# A minibinder against a Vibrio diguanylate cyclase domain

A histidine sits in a short loop just past the end of a β-strand in the target, a diguanylate cyclase domain-containing protein from Vibrio. That strand, a neighbouring hydrophobic patch and a helix made up the site for a 92-residue minibinder. All structures and effects on binding described here were computed, and none was measured.

Target sequence: TTDSCASICYIQIEDIKSYLNQYGSELVDGLVEKLLQTLSHLPSPNSSVYRVHDDDFAILIHDECSVETLQSYAESLKETYHEAVIEEGQYLGSNISIGLYPCIDPSHSAEEILRKAAR

Starting binder: SSRYERLEERYGPLPYLLLIALVGFRHPGIQIYLRKLSDSELEITFTDPDGRTAVAVFDFDTEEMRASGDVDSPDLRAAIRDVEAFLRELAQ

Co-folded model of the target and the binder:
């Protein structure tokens, strides 16, 4: 067994406010739907998807600490999303960005964890 | 500006990610959905594996949480208490 820690992938659609202003909510809803379809392929069985602020997503990955695995998953996700959006032909090449947050130890207090993350 | 706005300015998405990690590790099977309701209020929707649902709203300026729905479910109640304690810590 390994020490318990989790990794989080935080996923955002790039320039989503610009798309909303320029093309309206129906296009943005379609982009979010494409992202949801892309997220159906999770990096392990011990992963869960969480929705944040209607348009952002987080993946919590239990028992997965390999940076290389996380980076490979993130690159595959970006490629799959990009290809799905381009295949629609009307979304003008939307992309996602992914933040990787390795090895969060839930035994620490919130203050201690936030202080370390803020540097 | 409000305490919530200052928290977001300083830490970006980290408070939400830590909340997700807390629930994911301490309350397996409980799903949460996070939504900003106002400059001071965060809404958290909790769902257990049986489909029971509770909705809680935490106000960072008053440090009070109000919850409704299936709040008598022991598993949901336990998750709500942990989230409330975490958010009170963040609000200080």
């Amino acid at each position: 067994t390994t020490d318990s820690c989790a990794s989080i992938c935080y996923i955002q659609i790039e320039d989503i406010k610009s798309y909303l202003n320029q093309y309206g909510s129906e296009l943005v809803d379609g982009l979010v739907e494409k992202l949801l379809q892309t997220l159906s392929h999770l990096p392990s069985p011990n992963s869960s998807v969480y929705r944040v602020h209607d348009d952002d997503f987080a993946i919590l990955i239990h028992d997965e600490c390999s940076v290389e695995t996380l980076q490979s998953y993130a690159e595959s996700l970006k490629e799959t999303y990009h290809e799905a959006v381009i295949e629609e032909g009307q979304y003008l090449g939307s992309n996602i960005s992914i933040g990787l947050y390795p090895c969060i130890d839930p035994s620490h207090s919130a203050e201690e964890i936030l202080r370390k993350a803020a540097r | 500006s409000s305490r919530y706005e200052r928290l977001e300015e300083r830490y970006g998405p980290l408070p939400y990610l830590l909340l997700i990690a807390l629930v994911g590790f301490r309350h397996p099977g409980i799903q949460i959905y996070l939504r900003k309701l106002s400059d001071s209020e965060l809404e958290i929707t909790f769902t257990d594996p049986d489909g029971r649902t509770a909705v809680a709203v935490f106000d960072f300026d008053t440090e009070e949480m109000r919850a409704s729905g299936d709040v008598d479910s022991p598993d949901l109640r336990a998750a709500i208490r942990d989230v409330e304690a975490f958010l009170r810590e963040l609000a200080q």

Initially, the binder's second helix lay across target Ile8, Tyr10, Tyr101 and Leu114. Its first strand ran beside the target segment from Tyr50 to Asp54, which includes that histidine, His53, and its third helix met target Ala110. Each variant below carried mutations in the binder and was compared with the current lead, at first the starting design.

## 1. p.Arg35Tyr

The variant p.Arg35Tyr ranked about level with the starting design, which remained the lead. Arg35, on the binder's first strand, had only grazed target His53 and Asp54. The tyrosine rested against Asp54, but this extra contact at the rim apparently counted for little.

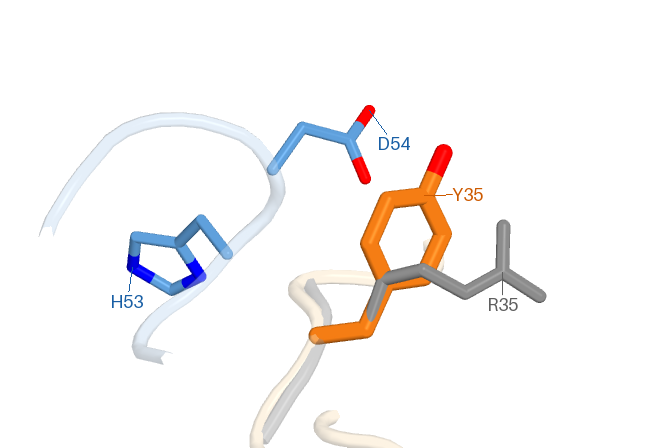
The p.Arg35Tyr site near target His53 and Asp54, with the old side chain gray, the new one orange and target residues blue. In every panel, a dashed line is a polar contact in that particular model; a bond that most other predictions lack is treated as absent in the text.

## 2. p.Pro15Tyr, p.Phe25Tyr, p.Glu89His and p.Leu90Met

Together, p.Pro15Tyr, p.Phe25Tyr, p.Glu89His and p.Leu90Met were predicted to impair binding severely. Binder Pro15 and Leu90 had touched target Leu114, Phe25 had met target Pro106, and Glu89 had hydrogen-bonded to the backbone of target Glu111. No reliable binding arrangement emerged. A bulky tyrosine may have been hard to fit in the proline's place, but no mutation could be singled out.

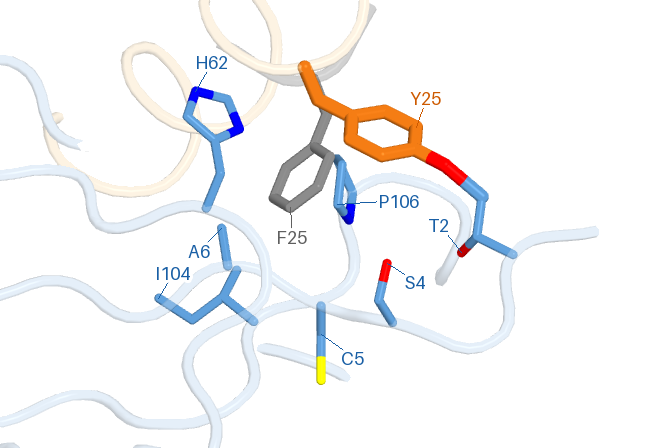
The p.Phe25Tyr site with target residues including Cys5, Ala6 and Pro106.

## 3. p.Leu18Phe, p.Ile20Val, p.Gly24Asn and p.Gln31Ile

Combining p.Leu18Phe, p.Ile20Val, p.Gly24Asn and p.Gln31Ile gave a variant that ranked far worse. Binder Leu18 had nestled among target Ile104, Ile113 and Leu114, and Ile20 against target Tyr50, while Gly24 and Gln31 were peripheral. The complex could not be modelled with confidence, so crowding by the larger Phe18 was only one possible cause.

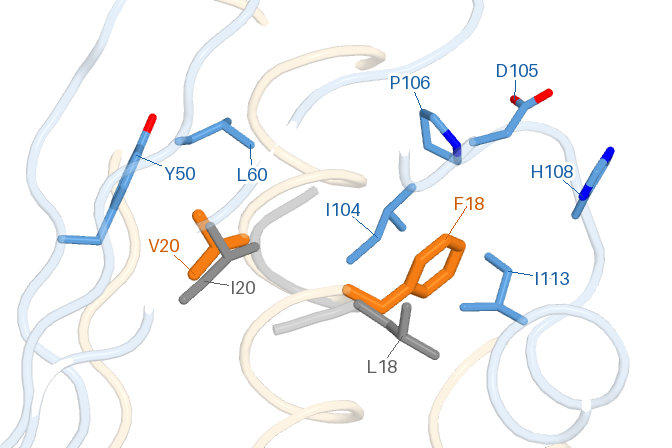
The p.Leu18Phe and p.Ile20Val sites with target Tyr50, Leu60, Ile104 and Ile113.

## 4. p.Leu34Lys

The mutation p.Leu34Lys was predicted to improve binding, and the variant became the current lead. On the binder's first strand, Leu34 had formed backbone hydrogen bonds with target Arg51 and His53. Lys34 instead paired with the backbone of target Val52 and lay against that residue. No salt bridge appeared, so the gain may have come from altered strand pairing. It came despite losses elsewhere, including the contact between binder Tyr16 and target His53.

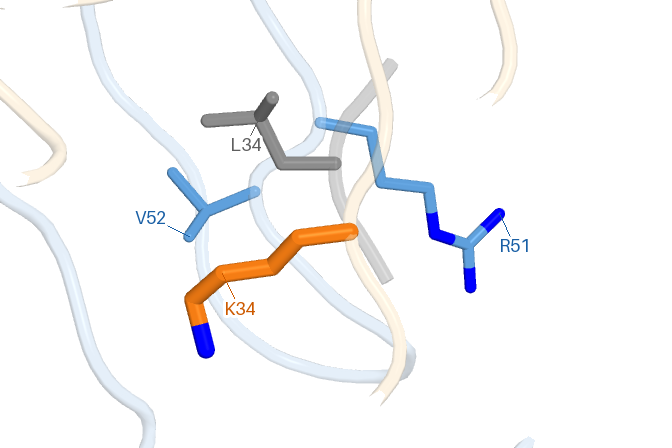
The p.Leu34Lys site with target Arg51 and Val52.

## 5. p.Phe25Arg and p.Ser38Thr

With p.Phe25Arg and p.Ser38Thr, the design ranked better and took over as lead. In the binder's second helix, Phe25 had leaned on target Ser4 and Pro106. Arginine kept the proline contact and formed a salt bridge with target Asp105, a sensible pairing beside an acidic loop. Binder Lys34 also gained a backbone hydrogen bond to target His53. Neither serine nor threonine at binder position 38 held a steady target contact, making arginine the likelier contributor, although it was not tested alone.

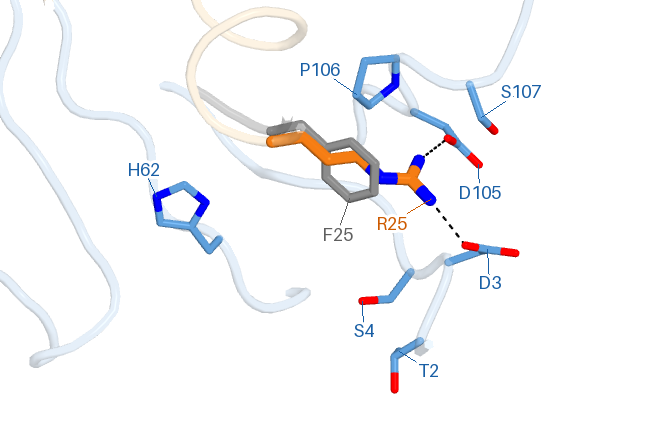
The p.Phe25Arg site with target residues including Ser4, Asp105 and Pro106.

## 6. p.Tyr16Asp

Introducing p.Tyr16Asp was predicted to impair binding. Aspartate still touched target Val52, as the tyrosine in the second helix had, but binder Lys34 lost its backbone hydrogen bonds to target Val52 and His53. The cost may therefore have lain in disturbed strand pairing nearby.

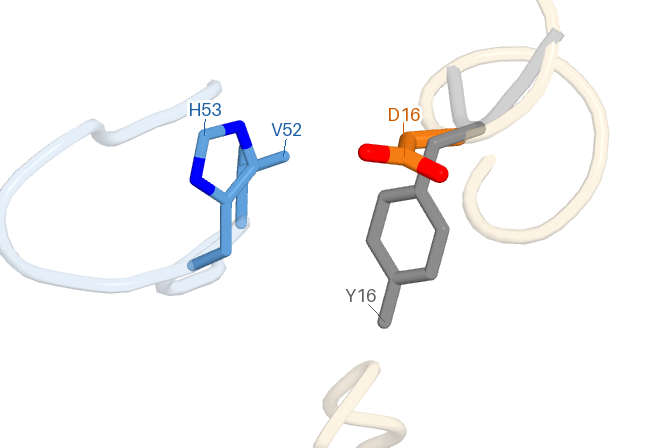
The p.Tyr16Asp site with target Val52 and His53.

## 7. p.Lys34Val

The variant p.Lys34Val ranked worse than the current lead. Valine lay against target Val52 and paired with the backbone of His53, but lacked the lysine's backbone bond to Val52. Binder Tyr33 also lost touch with that target residue, and binder Leu7 with target Leu114. Valine generally suits strands, yet here the contacts gained elsewhere apparently did not compensate.

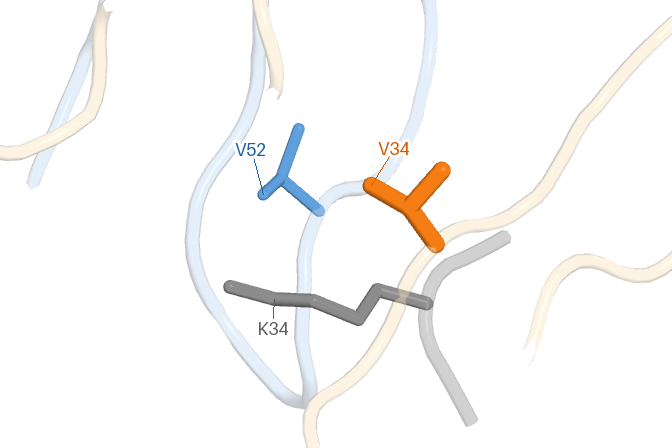
The p.Lys34Val site with target Val52.

## 8. p.Tyr11Phe, p.Ile20Pro, p.Leu22Met and p.Leu90Asn

The set p.Tyr11Phe, p.Ile20Pro, p.Leu22Met and p.Leu90Asn ranked far worse and yielded no dependable model of the complex. Binder Tyr11 had covered target Leu114 and Ala118, Ile20 had met target Tyr50, and Leu90 target Ala110; Leu22 was marginal. Proline within a helix and a polar asparagine at a hydrophobic contact were both plausible liabilities.

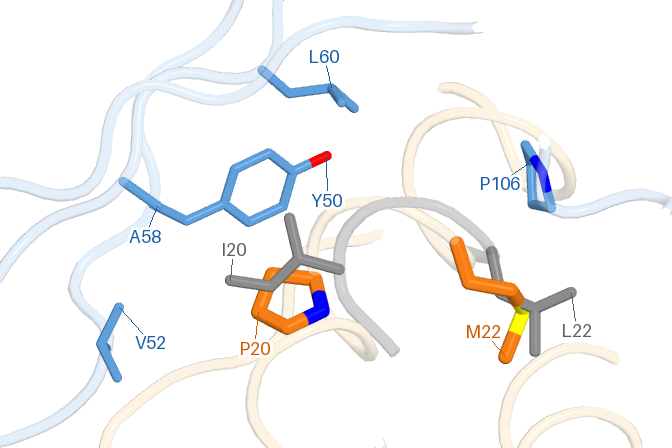
The p.Ile20Pro and p.Leu22Met sites, laid onto the earlier design's pose, with target Tyr50, Leu60 and Pro106.

## 9. p.Leu14Ile and p.Tyr16Asp

Pairing p.Leu14Ile with p.Tyr16Asp was predicted to impair binding greatly. Binder Leu14 had spanned target Tyr101 and Leu114, whereas isoleucine reached only Tyr101. Asp16 kept the contact with target Val52, and binder Lys34 again lost its backbone bonds. The drop exceeded that for p.Tyr16Asp alone, suggesting that the β-branched isoleucine fitted this helical position less well.

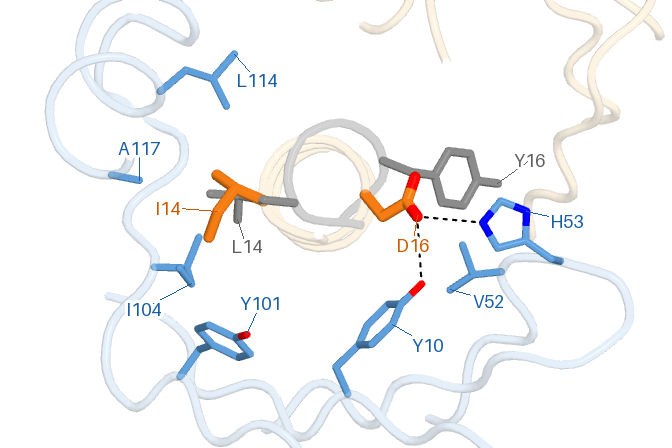
The p.Leu14Ile and p.Tyr16Asp sites with target Val52, His53, Tyr101 and Leu114.

## 10. p.Gln31Arg and p.Lys34Val

A variant carrying p.Gln31Arg and p.Lys34Val ranked far worse. Like the glutamine on the binder's first strand, Arg31 hydrogen-bonded to the backbone of target Val49 and touched Tyr50. Val34 behaved as in variant 7. The steeper fall implicated the arginine, although its unchanged contacts offered no explanation.

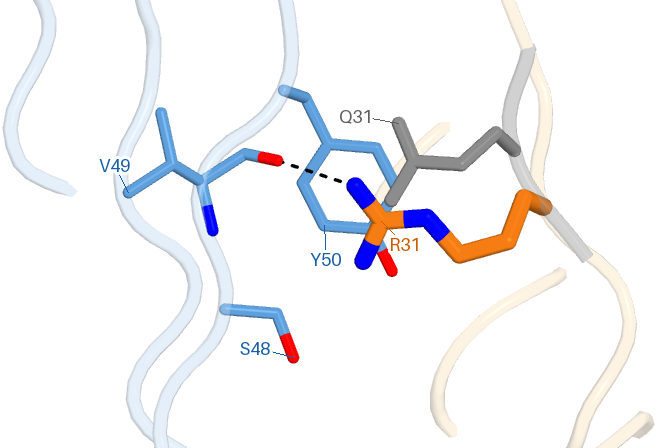
The p.Gln31Arg site with target Ser48, Val49 and Tyr50.

## 11. p.Arg25Leu, p.Ile30Glu, p.Arg35Tyr and p.Phe86Tyr

The mutations p.Arg25Leu, p.Ile30Glu, p.Arg35Tyr and p.Phe86Tyr were jointly predicted to impair binding severely, leaving the binder's placement uncertain. Leucine could not replace the salt bridge from binder Arg25 to target Asp105, and Tyr86 added a hydroxyl where phenylalanine had met target Ala110. Binder Ile30 and Arg35 had only skimmed the target. The individual effects could not be separated.

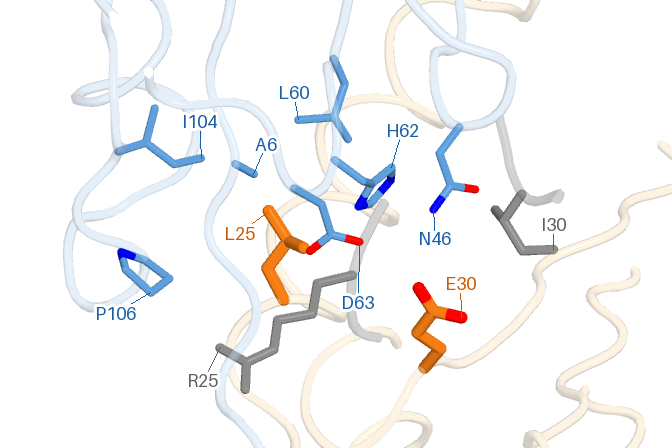
The p.Arg25Leu and p.Ile30Glu sites with target residues including Leu60, His62 and Pro106.

## 12. p.Tyr16Glu

With p.Tyr16Glu, the design ranked worse. Glutamate retained the tyrosine's contact with target Val52 and added hydrogen bonds to the side chain and backbone of His53. However, binder Lys34 lost its backbone pairing with target Val52, and binder Tyr33 its hydrogen bond to target Asp54. The new polar contacts seemed to come at the neighbouring strand's expense.

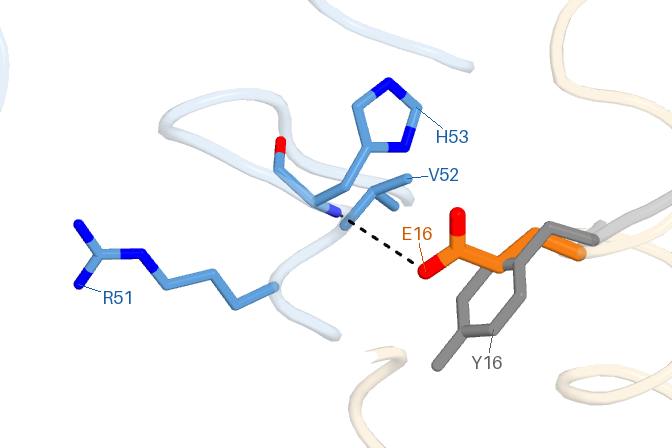
The p.Tyr16Glu site with target Arg51, Val52 and His53.

## 13. p.Leu17Phe and p.Leu22Tyr

Together, p.Leu17Phe and p.Leu22Tyr were predicted to impair binding. Phe17 kept the leucine's contacts with target Ile8, Tyr10 and Tyr101 and also reached Ala58. Tyr22 made no lasting contact where leucine had brushed target Pro106. Binder Lys34 lost its backbone bonds, so the larger ring may have shifted the binder enough to loosen the strand.

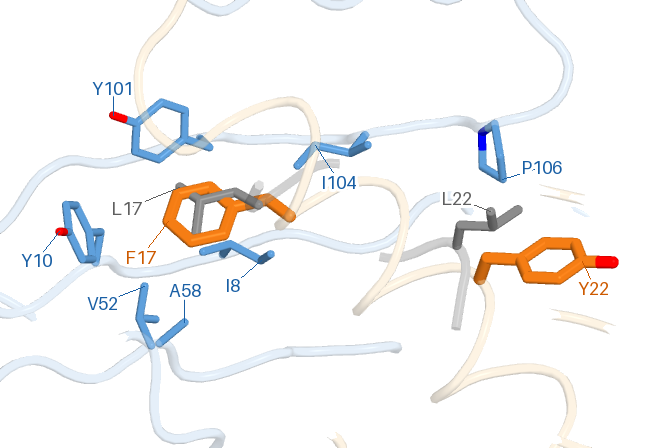
The p.Leu17Phe and p.Leu22Tyr sites with target Ile8, Tyr10, Ala58, Tyr101 and Pro106.

## 14. p.Tyr16Met, p.Ile20Leu, p.Ala21Lys and p.Tyr33Leu

The combination of p.Tyr16Met, p.Ile20Leu, p.Ala21Lys and p.Tyr33Leu ranked far worse, with no credible docked structure. Binder Tyr16, Ile20 and Ala21 had touched target Val52, Tyr50 and Pro106, respectively. Binder Tyr33 had lain along target Arg51 to His53 and hydrogen-bonded to Asp54. Losing that broad contact, or forcing lysine into an alanine's space, might have contributed.

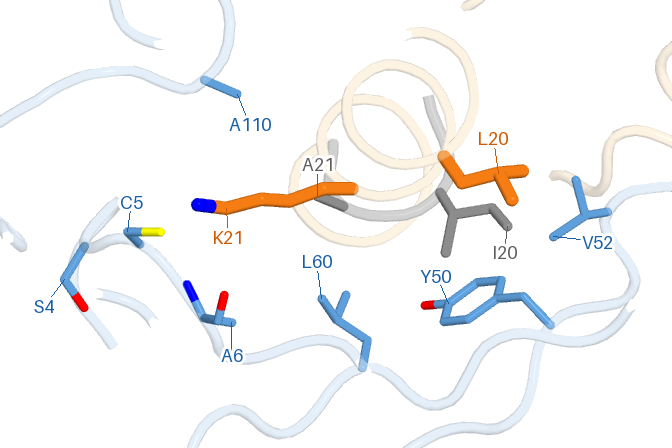
The p.Ala21Lys and p.Ile20Leu sites with target residues including Ala6, Tyr50 and Leu60.

## 15. p.Leu7Ile, p.Ile20Leu, p.Arg25Ile and p.Lys34Leu

A variant with p.Leu7Ile, p.Ile20Leu, p.Arg25Ile and p.Lys34Leu was predicted to impair binding greatly. Binder residue 7 lost target Leu114, while residue 20 stayed on target Tyr50. Ile25 touched target Ser4, Cys5, Ala6 and Pro106 but could not form the salt bridge, and Leu34 paired with target His53 without the bond to Val52. Hydrophobic contact apparently did not make up for the lost polar interactions.

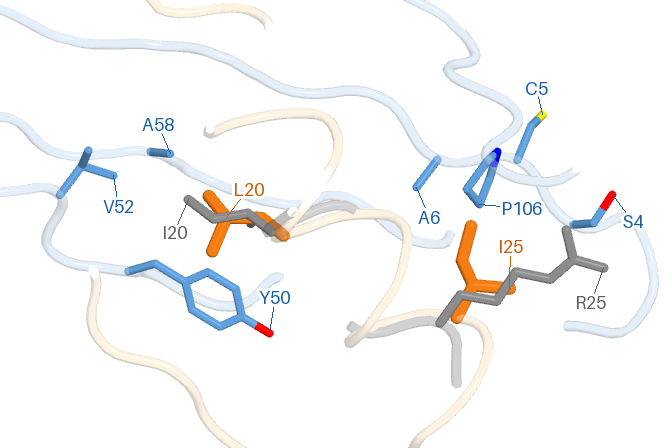
The p.Arg25Ile and p.Ile20Leu sites with target Ser4, Cys5, Ala6, Tyr50 and Pro106.

## 16. p.Ile20Arg and p.Ala21Thr

The pair p.Ile20Arg and p.Ala21Thr ranked far worse, and the binder could not be placed reliably. These neighbours in the second helix had faced target Tyr50 and Pro106. A long, charged arginine and a β-branched threonine may both have been poor fits for this largely nonpolar surface.

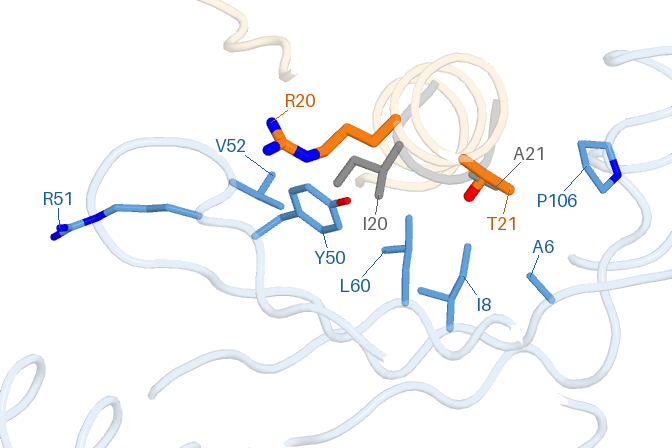
The p.Ala21Thr and p.Ile20Arg sites with target residues including Tyr50, Leu60 and Pro106.

## 17. p.Arg10Ala, p.Leu18Ala, p.Arg26Tyr and p.Lys34Val

In combination, p.Arg10Ala, p.Leu18Ala, p.Arg26Tyr and p.Lys34Val were predicted to improve binding, and the variant became the current lead. Binder position 10 had no steady target contact before or after. Ala18 kept target Ile113 but gave up Ile104 and Leu114, and Tyr26 settled against target Pro106, which arginine had only grazed. Val34 paired with the backbone of target His53, losing the bond to Val52.

Elsewhere, binder Leu14 gained target Ala117, Tyr16 gained target His53, and Ile20 gained target Leu60. The smaller residue 18 may have let the helix reseat, though no mutation was isolated. Since Val34 alone had ranked worse, its effect was either outweighed or changed by its companions.

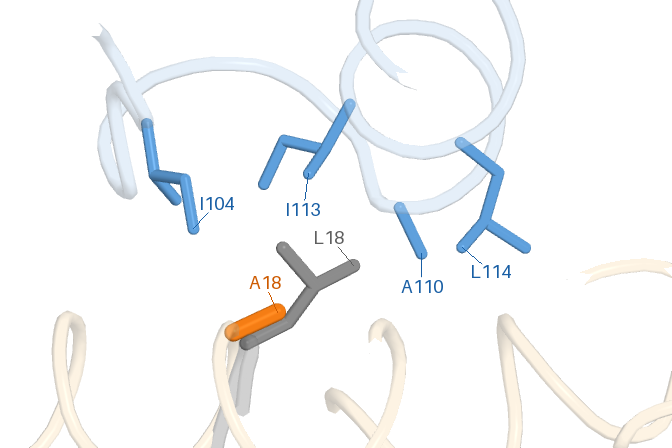
The p.Leu18Ala site with target Ile104, Ala110, Ile113 and Leu114.

## 18. p.Tyr16Asp

On this background, p.Tyr16Asp left the ranking about the same, and the lead was retained. Tyrosine had touched target Val52 and His53; aspartate gave up Val52 but touched and hydrogen-bonded to His53. Unlike in variant 6, there was no backbone bond from binder residue 34 to target Val52 to lose, which may explain the tolerance.

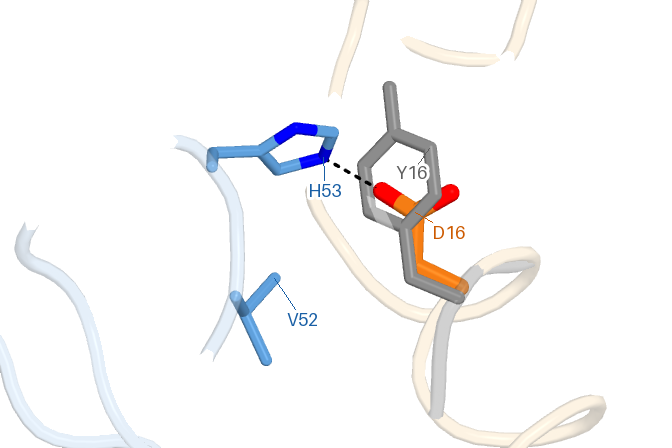
The p.Tyr16Asp site with target Val52 and His53.

## The final design and what the target favored

Variant 17 was the best overall, ranking far better than the start with a confidently predicted interface. It differed from the start by p.Arg10Ala, p.Leu18Ala, p.Phe25Arg, p.Arg26Tyr, p.Leu34Val and p.Ser38Thr.

Final binder: SSRYERLEEAYGPLPYLALIALVGRYHPGIQIYVRKLTDSELEITFTDPDGRTAVAVFDFDTEEMRASGDVDSPDLRAAIRDVEAFLRELAQ

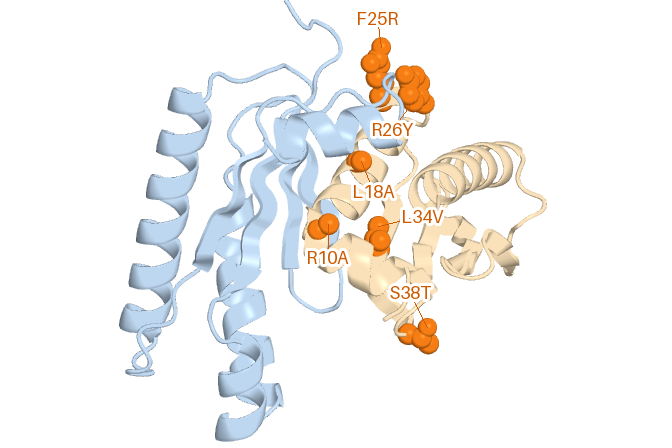
The final complex, with the target pale blue, the binder pale orange and side chains that differ from the start as orange spheres.

The predictions favored a nonpolar helical face of moderately sized side chains. Binder Leu14 and Leu17 covered the patch formed by target Ile8, Tyr10, Tyr101 and Leu114, Ile20 met target Tyr50 and Leu60, and alanine sufficed at binder positions 18 and 21. Binder Tyr11, Pro15, Phe86 and Leu90 added hydrophobic contact along the target helix from Ala110 to Ala118.

Around target Pro106, the favored designs had arginine at binder position 25 and, finally, tyrosine at 26. The arginine's polar partner varied, being target Asp105 earlier and Ser4 in the final model. Along the target strand, the predictions favored binder Gln31, Tyr33 and backbone pairing from residue 34, whose preferred side chain appeared to depend on context.

The predictions argued against acidic residues at binder position 16 alongside Lys34, and against isoleucine at 14 or arginine at 31. On the weaker evidence of combined mutations, they also disfavored extra bulk at 17, 18 and 21, and proline or charge at 20. Added contacts often brought no predicted gain when the strand's hydrogen bonds were lost in exchange.